# Designing a minibinder against a Streptomyces acyl carrier protein

The target was an acyl carrier protein from Streptomyces.

Target sequence: MTDDLTSPLPVMAPDAALAILTDREAGTDAELMRGAALVHLTALVRQGLELDATEDVPADVPVDQLGVDSLLALEIGDHVFDATGAVLTVEDVARRPTLGGLAALIVADLRKQRPT

Starting binder sequence: SEEEIRRRLEELSGRLRRLMRMIVEMQLRRMEENPGEAEAIAERLINFLDKLRGATEEEGRKLIREYLEAEQ

Predicted structure:
Amino acid sequence: MTDDLTSPLPVMAPDAALAILTDREAGTDAELMRGAALVHLTALVRQGLELDATEDVPADVPVDQLGVDSLLALEIGDHVFDATGAVLTVEDVARRPTLGGLAALIVADLRKQRPT
Amino acid sequence: SEEEIRRRLEELSGRLRRLMRMIVEMQLRRMEENPGEAEAIAERLINFLDKLRGATEEEGRKLIREYLEAEQ
């Protein structure tokens, strides 16, 4: 059994990821939203750390080990809020989460905001 | 004192205000949870907000990084 289908990052453009995260339609799949949140977060981290397209950004490593300091984490939270409306607190980022963990927090917050 | 903190927060502009809003919310929660430390927390926060007044965005980002490190 090969595990090359276990790629941690879905193939989608950042704009497509934001469309998924901002879609207010009922029935949006939580797994799809989490993948979209991960794409969005990865793009923000790549930009903030000035990584080129060839550099890996693993989703299962605490963000501080990727080089994300407290300020960059807050800046990422600000961009997430501006783009999607999801709220990440200083306490959320201070717990040294992984990108996968942050993606889960974003999805949880967005689903809490929806009336359905 | 909370009113004074919020007034100074509103005097900031752009990204610095948005970043400091998150930090102010954290510090206000700490003040509620720790009444014995509340006056010291508020004093440090007000002094820091005053220091940010007139800072360029790059200077302010550097100052915010230092503040966060000292408060953690």

Every structure and outcome here was computed rather than measured, so each statement about binding is a prediction.

## Helix 2 and the terminal loop

The first design changed the binder's Arg18 to Asn and Met22 to Tyr, and predicted affinity decreased sharply from that of the starting binder. Both residues sat in helix 2, where Arg18 had formed a salt bridge with target Asp78 and Met22 had rested against target Leu74. The variant could not be placed reliably on the target. Lost charge, a bulky ring or both may have been responsible.

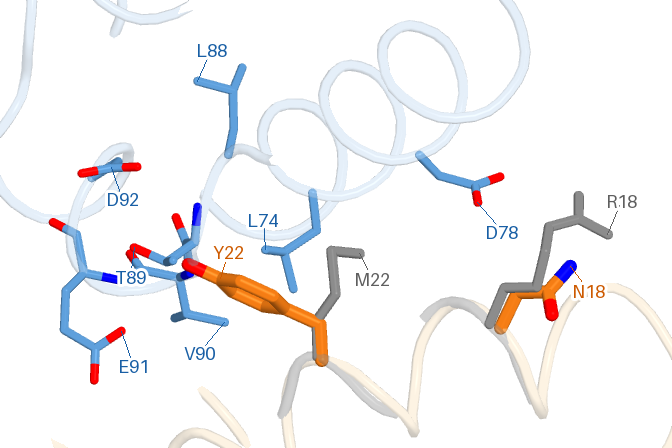
Arg18 to Asn and Met22 to Tyr are overlaid on the earlier pose near target Leu74, Asp78 and Val90, with old side chains gray, new ones orange and target residues blue. Throughout, dashed lines are the polar contacts of just the one model drawn; a bond that most other predictions lack is treated as absent in the text.

With Arg18 to Glu and Leu19 to Gln, again made in the starting binder, predicted affinity decreased greatly. Leu19 had lain against target Leu74 and Glu75. No dependable complex emerged, but in the old arrangement Glu18 would have faced the like charge of target Asp78, and a polar amide would have replaced a hydrophobic contact.

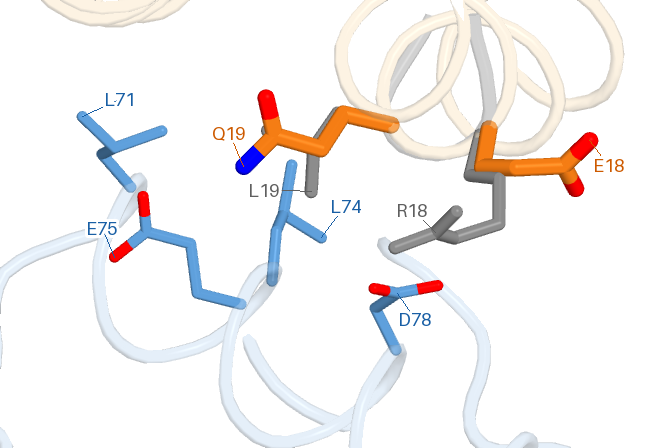
Arg18 to Glu and Leu19 to Gln are overlaid on the earlier pose beside target Leu71, Leu74, Glu75 and Asp78.

Pairing Arg15 to His with Gln72 to Tyr decreased predicted affinity. Arg15, in helix 2, had only grazed target Asp78 and His79, while Gln72, in the terminal loop, had hydrogen-bonded to target Ser70. Losing that bond was a possible cause, but the new placement was uncertain and neither replacement was tested alone.

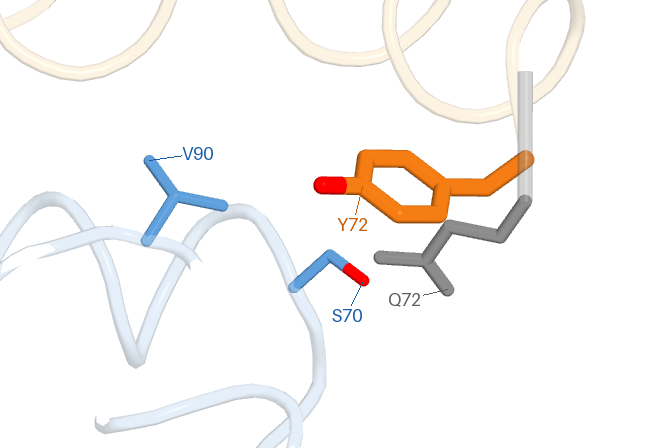
Gln72 to Tyr is shown with target Ser70 and Val90.

Predicted affinity also decreased for Met22 to Tyr with Arg29 to Asn. Further along helix 2, Arg29 had formed a salt bridge with target Glu91, which a neutral asparagine cannot do. Tyrosine may also have fitted target Leu74 less well than flexible methionine, though the model was too uncertain to show this.

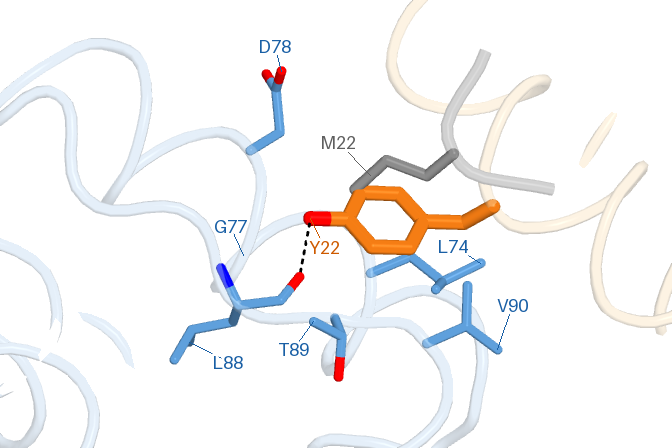
Met22 to Tyr appears near target Leu74, Gly77, Asp78 and Val90.

The single replacement Met20 to Ala increased predicted affinity greatly. Neither side chain at this helix 2 position made lasting contact with the target, although the binder's Arg15 gained a hydrogen bond to target His79. The effect was presumably indirect, perhaps because a small, helix-favoring residue let the binder's helices settle differently. This became the best design so far, and Ala20 was carried forward.

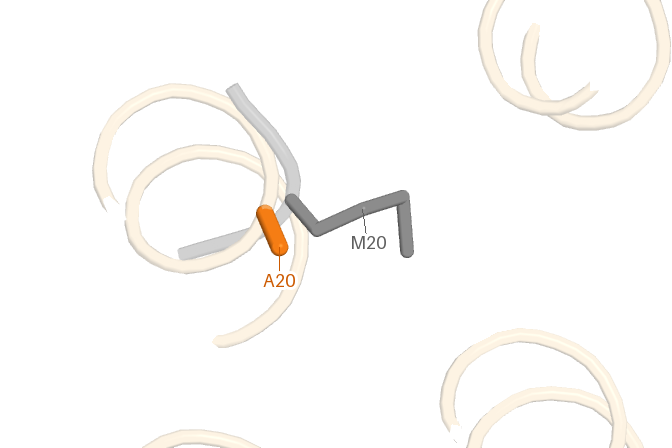
Met20 to Ala is shown with no target residue close enough to draw.

## Helix 4 and its neighboring helices

Changing Leu68 to Val in the best design so far brought a large decrease in predicted affinity. This helix 4 leucine had rested against target Ser70, whereas valine only brushed target Ser70 and Leu74. The shorter side chain probably lacked the necessary reach, and valine is also less favorable in a helix.

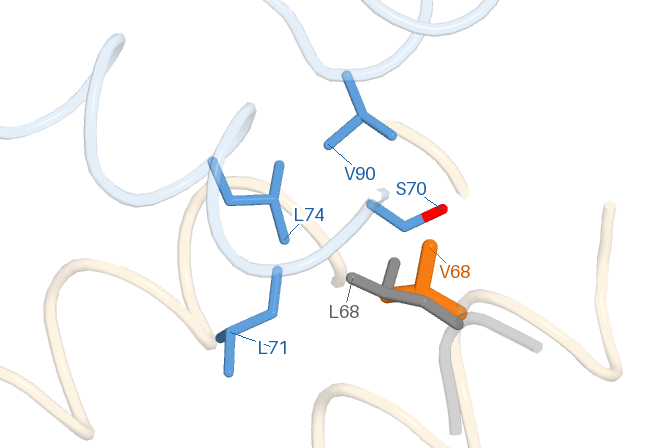
Leu68 to Val is shown beside target Ser70, Leu71, Leu74 and Val90.

Ile23 to His decreased predicted affinity steeply. From helix 2, the isoleucine had made a hydrophobic contact with target Leu74. The variant had no trustworthy placement, but a flat, polar ring was plausibly a poor partner for that leucine.

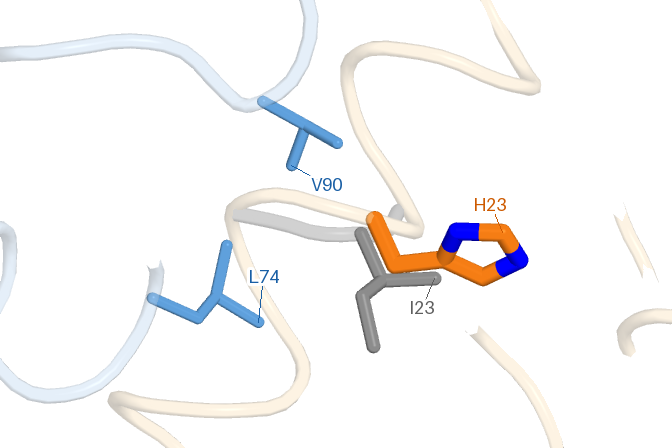
Ile23 to His is overlaid on the earlier pose near target Leu74 and Val90.

After Arg53 to Glu, predicted affinity was essentially unchanged. Neither residue at this helix 3 position engaged the target consistently, which may explain why even a charge reversal was tolerated. The replacement was not kept.

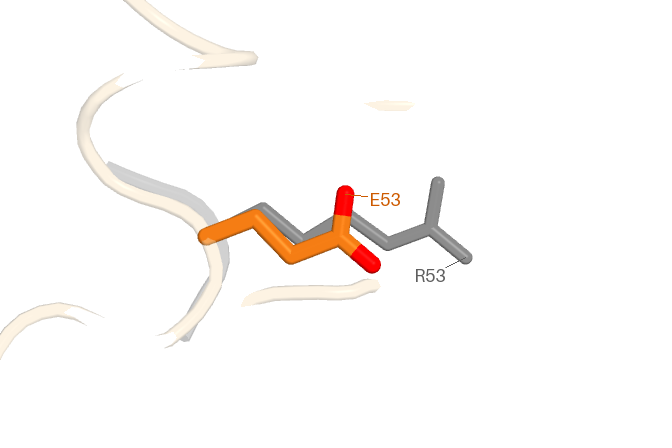
Arg53 to Glu appears with no target residue within drawing distance.

The next design combined Leu19 to Lys with Arg65 to His, and predicted affinity decreased greatly. Arg65, in helix 4, had formed a salt bridge with target Asp69 while leaning on target Leu71; histidine is shorter and mostly neutral. Lys19 would have brought a charge beside hydrophobic target Leu74. Either could have mattered, and the new contacts could not be established.

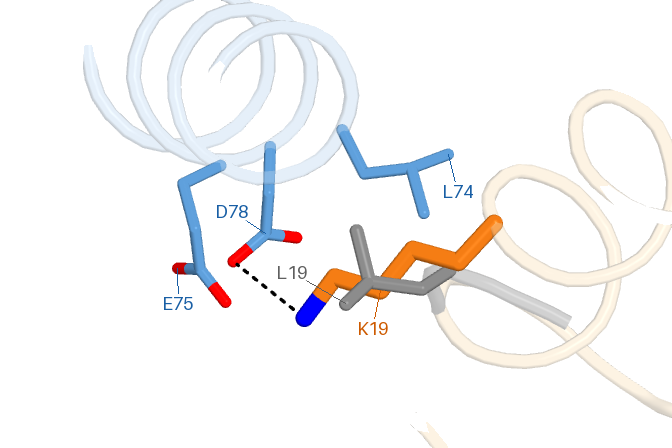
Leu19 to Lys is shown with target Leu74, Glu75 and Asp78.

A large decrease in predicted affinity followed Arg65 to Met alone. Methionine kept the contact with target Leu71 but lost the salt bridge to target Asp69, and a bridge between binder Arg15 and target Asp78 also disappeared. Hydrophobic contact was apparently only part of what position 65 supplied.

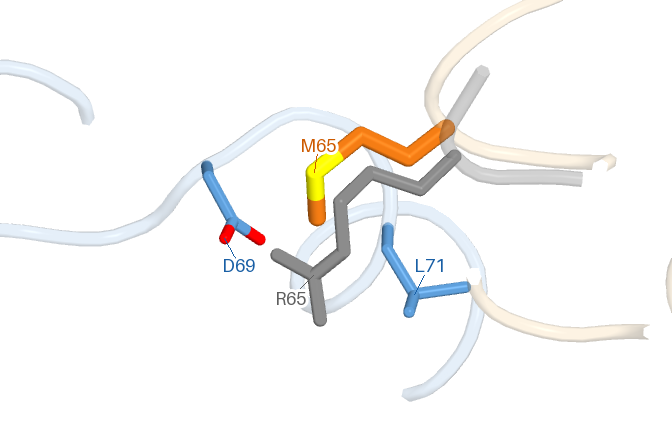
Arg65 to Met appears beside target Asp69 and Leu71.

Phe48 to Ala, in helix 3, decreased predicted affinity. Neither residue had a persistent partner on the target, so the contacts did not explain the result. The large ring may have supported the binder's own fold.

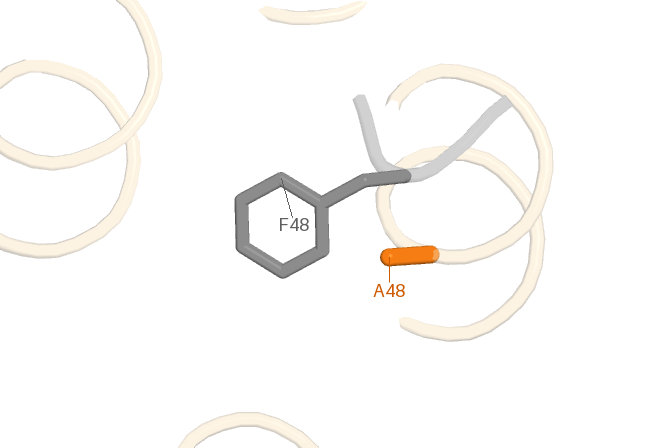
Phe48 to Ala is shown without target residues, none being near enough.

## Helix 2 and the patch around target Leu74

Together, Glu25 to Asp and Glu32 to Arg increased predicted affinity. These helix 2 positions had no stable contact with the target before or after. A less negative binder might have suited the acidic target site, but this was an inference, and neither replacement could be credited separately. Both joined Ala20 in the best design so far.

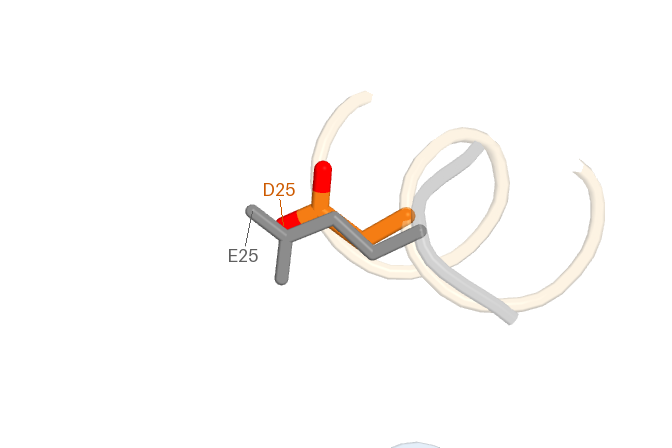
Glu25 to Asp is shown with no target residue close enough to include.

When Ile23 to Leu was combined with Leu28 to Ile, predicted affinity decreased sharply. Leu23 still met target Leu74, and position 28, also in helix 2, remained without a regular target partner. The contacts therefore offered no explanation. These swaps only moved a side-chain branch, suggesting that shape mattered at one or both positions.

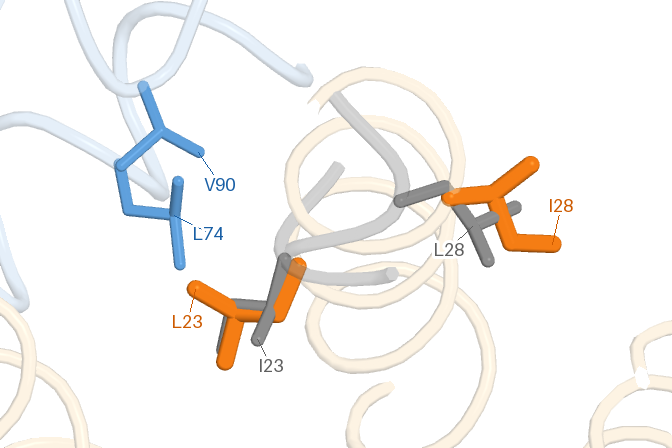
Ile23 to Leu and Leu28 to Ile are shown with target Leu74 and Val90.

Leu68 to Phe produced a large decrease in predicted affinity. The ring kept the leucine's contact with target Ser70 and also reached target Leu74 and Val90, so touching more of the target was no guarantee of improvement. Since smaller valine had also fared badly, this position seemed to need leucine's particular size and shape.

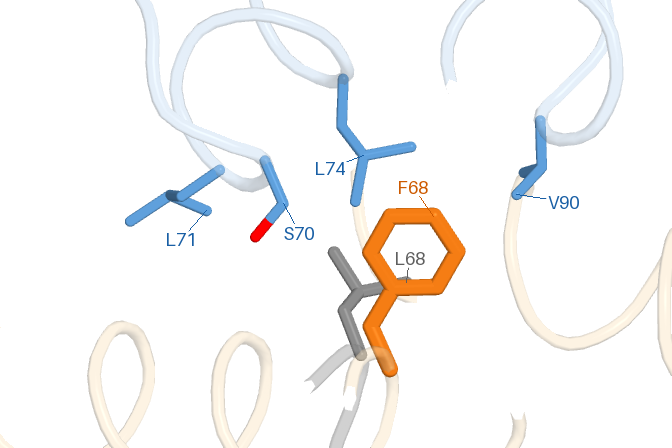
Leu68 to Phe appears among target Ser70, Leu71, Leu74 and Val90.

With Leu19 to Ile and Arg29 to Tyr, predicted affinity decreased greatly. Position 19 stayed against target Leu74 and Glu75 but exchanged target Asp78 for Leu71. Tyr29 lost the salt bridge to target Glu91 and found no lasting substitute. That loss was a plausible cause, although the altered fit at position 19 could have contributed.

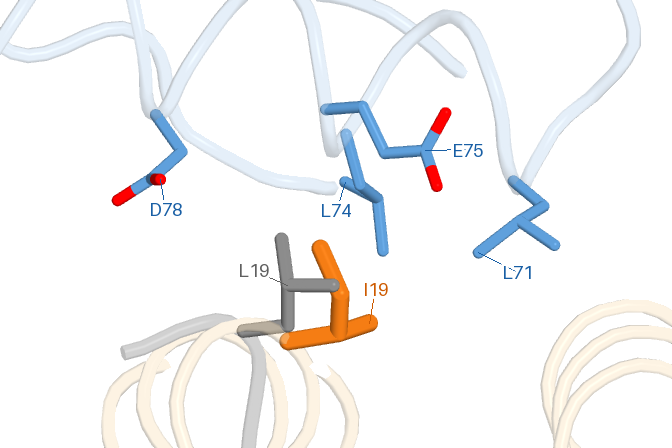
Leu19 to Ile is shown beside target Leu71, Leu74, Glu75 and Asp78.

## The arginines of helices 4 and 2

Changing Arg65 to Trp decreased predicted affinity. Like methionine, tryptophan preserved contact with target Leu71 but could not form a salt bridge with target Asp69. The two results suggested that arginine suited this position by offering both a long nonpolar stem and a charged tip.

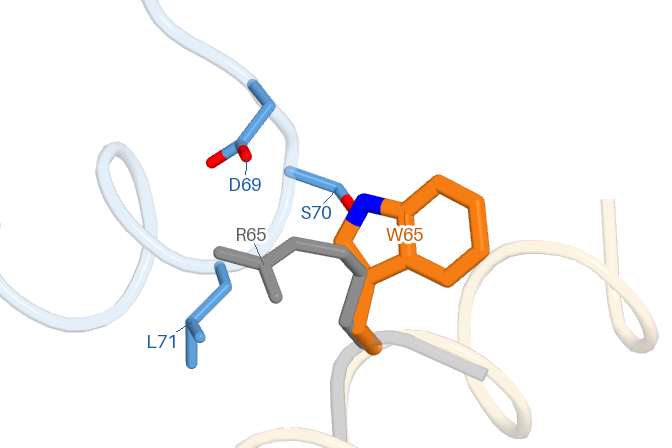
Arg65 to Trp appears with target Asp69, Ser70 and Leu71.

For Met22 to Tyr with Arg61 to His, the decrease in predicted affinity was large. Met22 had nestled against target Leu74 and Gly77, while Arg61, in helix 4, had touched target Leu71 and formed a salt bridge with target Glu75. As in the other designs containing Tyr22, no reliable complex was found. Crowding by the ring was one possibility, but Tyr22 was never tested alone, and His61 also gave up a positive charge.

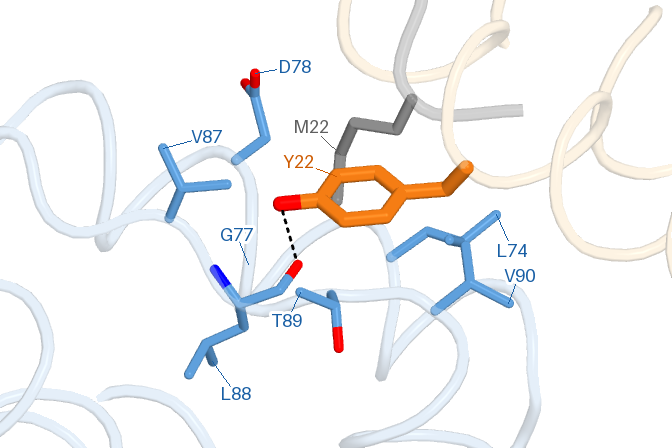
Met22 to Tyr is shown near target Leu74, Gly77, Asp78 and Val90.

Ile23 to Ala together with Arg65 to Tyr decreased predicted affinity steeply. The variant's position on the target was uncertain. Judging from the old contacts, alanine probably fell short of target Leu74, and tyrosine offered no charge to pair with target Asp69.

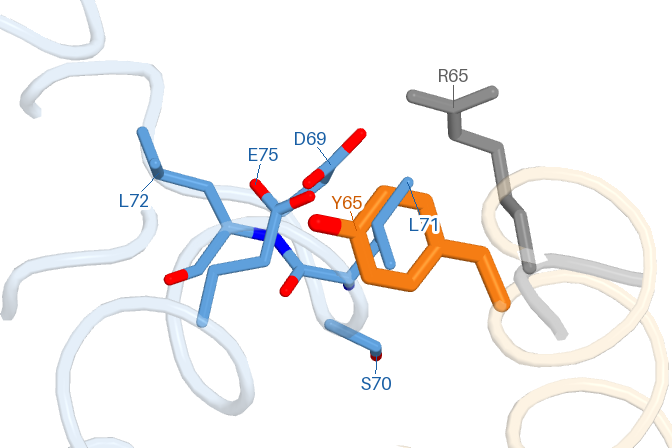
Arg65 to Tyr is overlaid on the earlier pose near target Asp69, Ser70, Leu71 and Glu75.

With Arg15 to Leu, predicted affinity increased. In the best design so far, Arg15 had only skimmed target Glu75, Asp78 and His79, and leucine kept faint contact with the first two. These slight contacts did not explain the gain, although leucine may have helped stabilize helix 2. The polar bonds seen earlier for Arg15 were apparently dispensable, and Leu15 was kept.

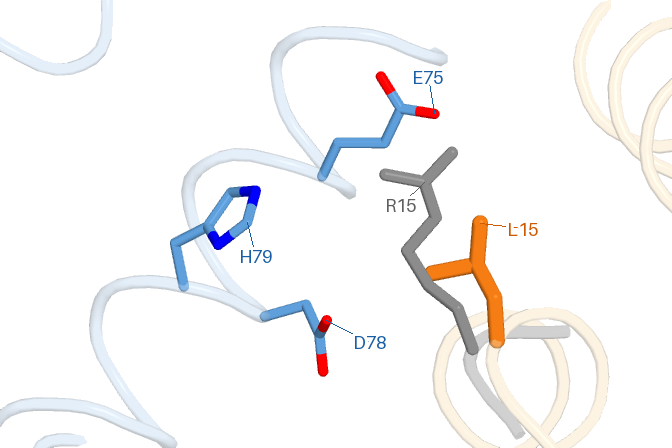
Arg15 to Leu is shown with target Glu75, Asp78 and His79.

## The interface as a whole

The best design overall carried Arg15 to Leu, Met20 to Ala, Glu25 to Asp and Glu32 to Arg. Its predicted affinity was far higher than that of the starting binder, and its interface was modeled with confidence.

Final binder sequence: SEEEIRRRLEELSGLLRRLARMIVDMQLRRMRENPGEAEAIAERLINFLDKLRGATEEEGRKLIREYLEAEQ

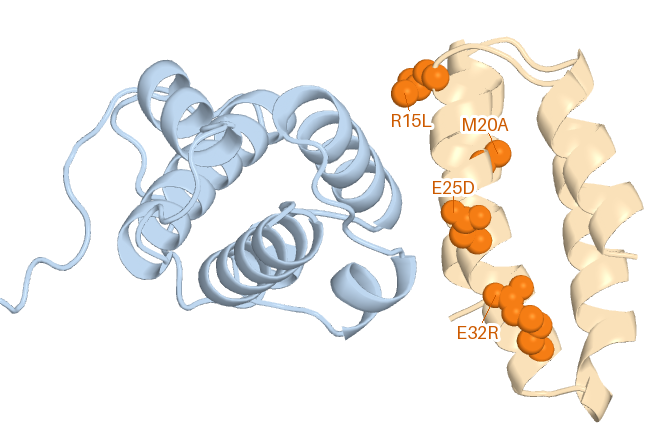
The whole final complex is shown with the target pale blue, the binder pale orange and the side chains that differ from the start as orange spheres.

The predictions favored a closely fitted hydrophobic center. The binder's Leu19, Met22, Ile23 and Leu68 gathered around target Leu74, with binder Ile64 against target Leu71 and binder Met26 against target Val90 and Glu91. Met26 and Ile64 were never replaced, so their roles rested on the modeled structure alone.

Around that center, the predictions favored long, positive side chains facing the target's acids: binder Arg18 with target Asp78, Arg29 with Glu91, Arg61 with Glu75 and Arg65 with Asp69. The evidence was clearest for Arg65, the only one of these replaced on its own. The binder's Gln72 added a hydrogen bond to target Ser70.

The changes to avoid, by these predictions, were removing those arginines, putting polar residues in the hydrophobic center, altering the size or branching of its side chains, and trimming binder Phe48. Predicted affinity increased when the main contacts were preserved and the replacements lay at the edge of the interface or outside it: leucine at binder position 15, alanine at 20, and Asp25 together with Arg32.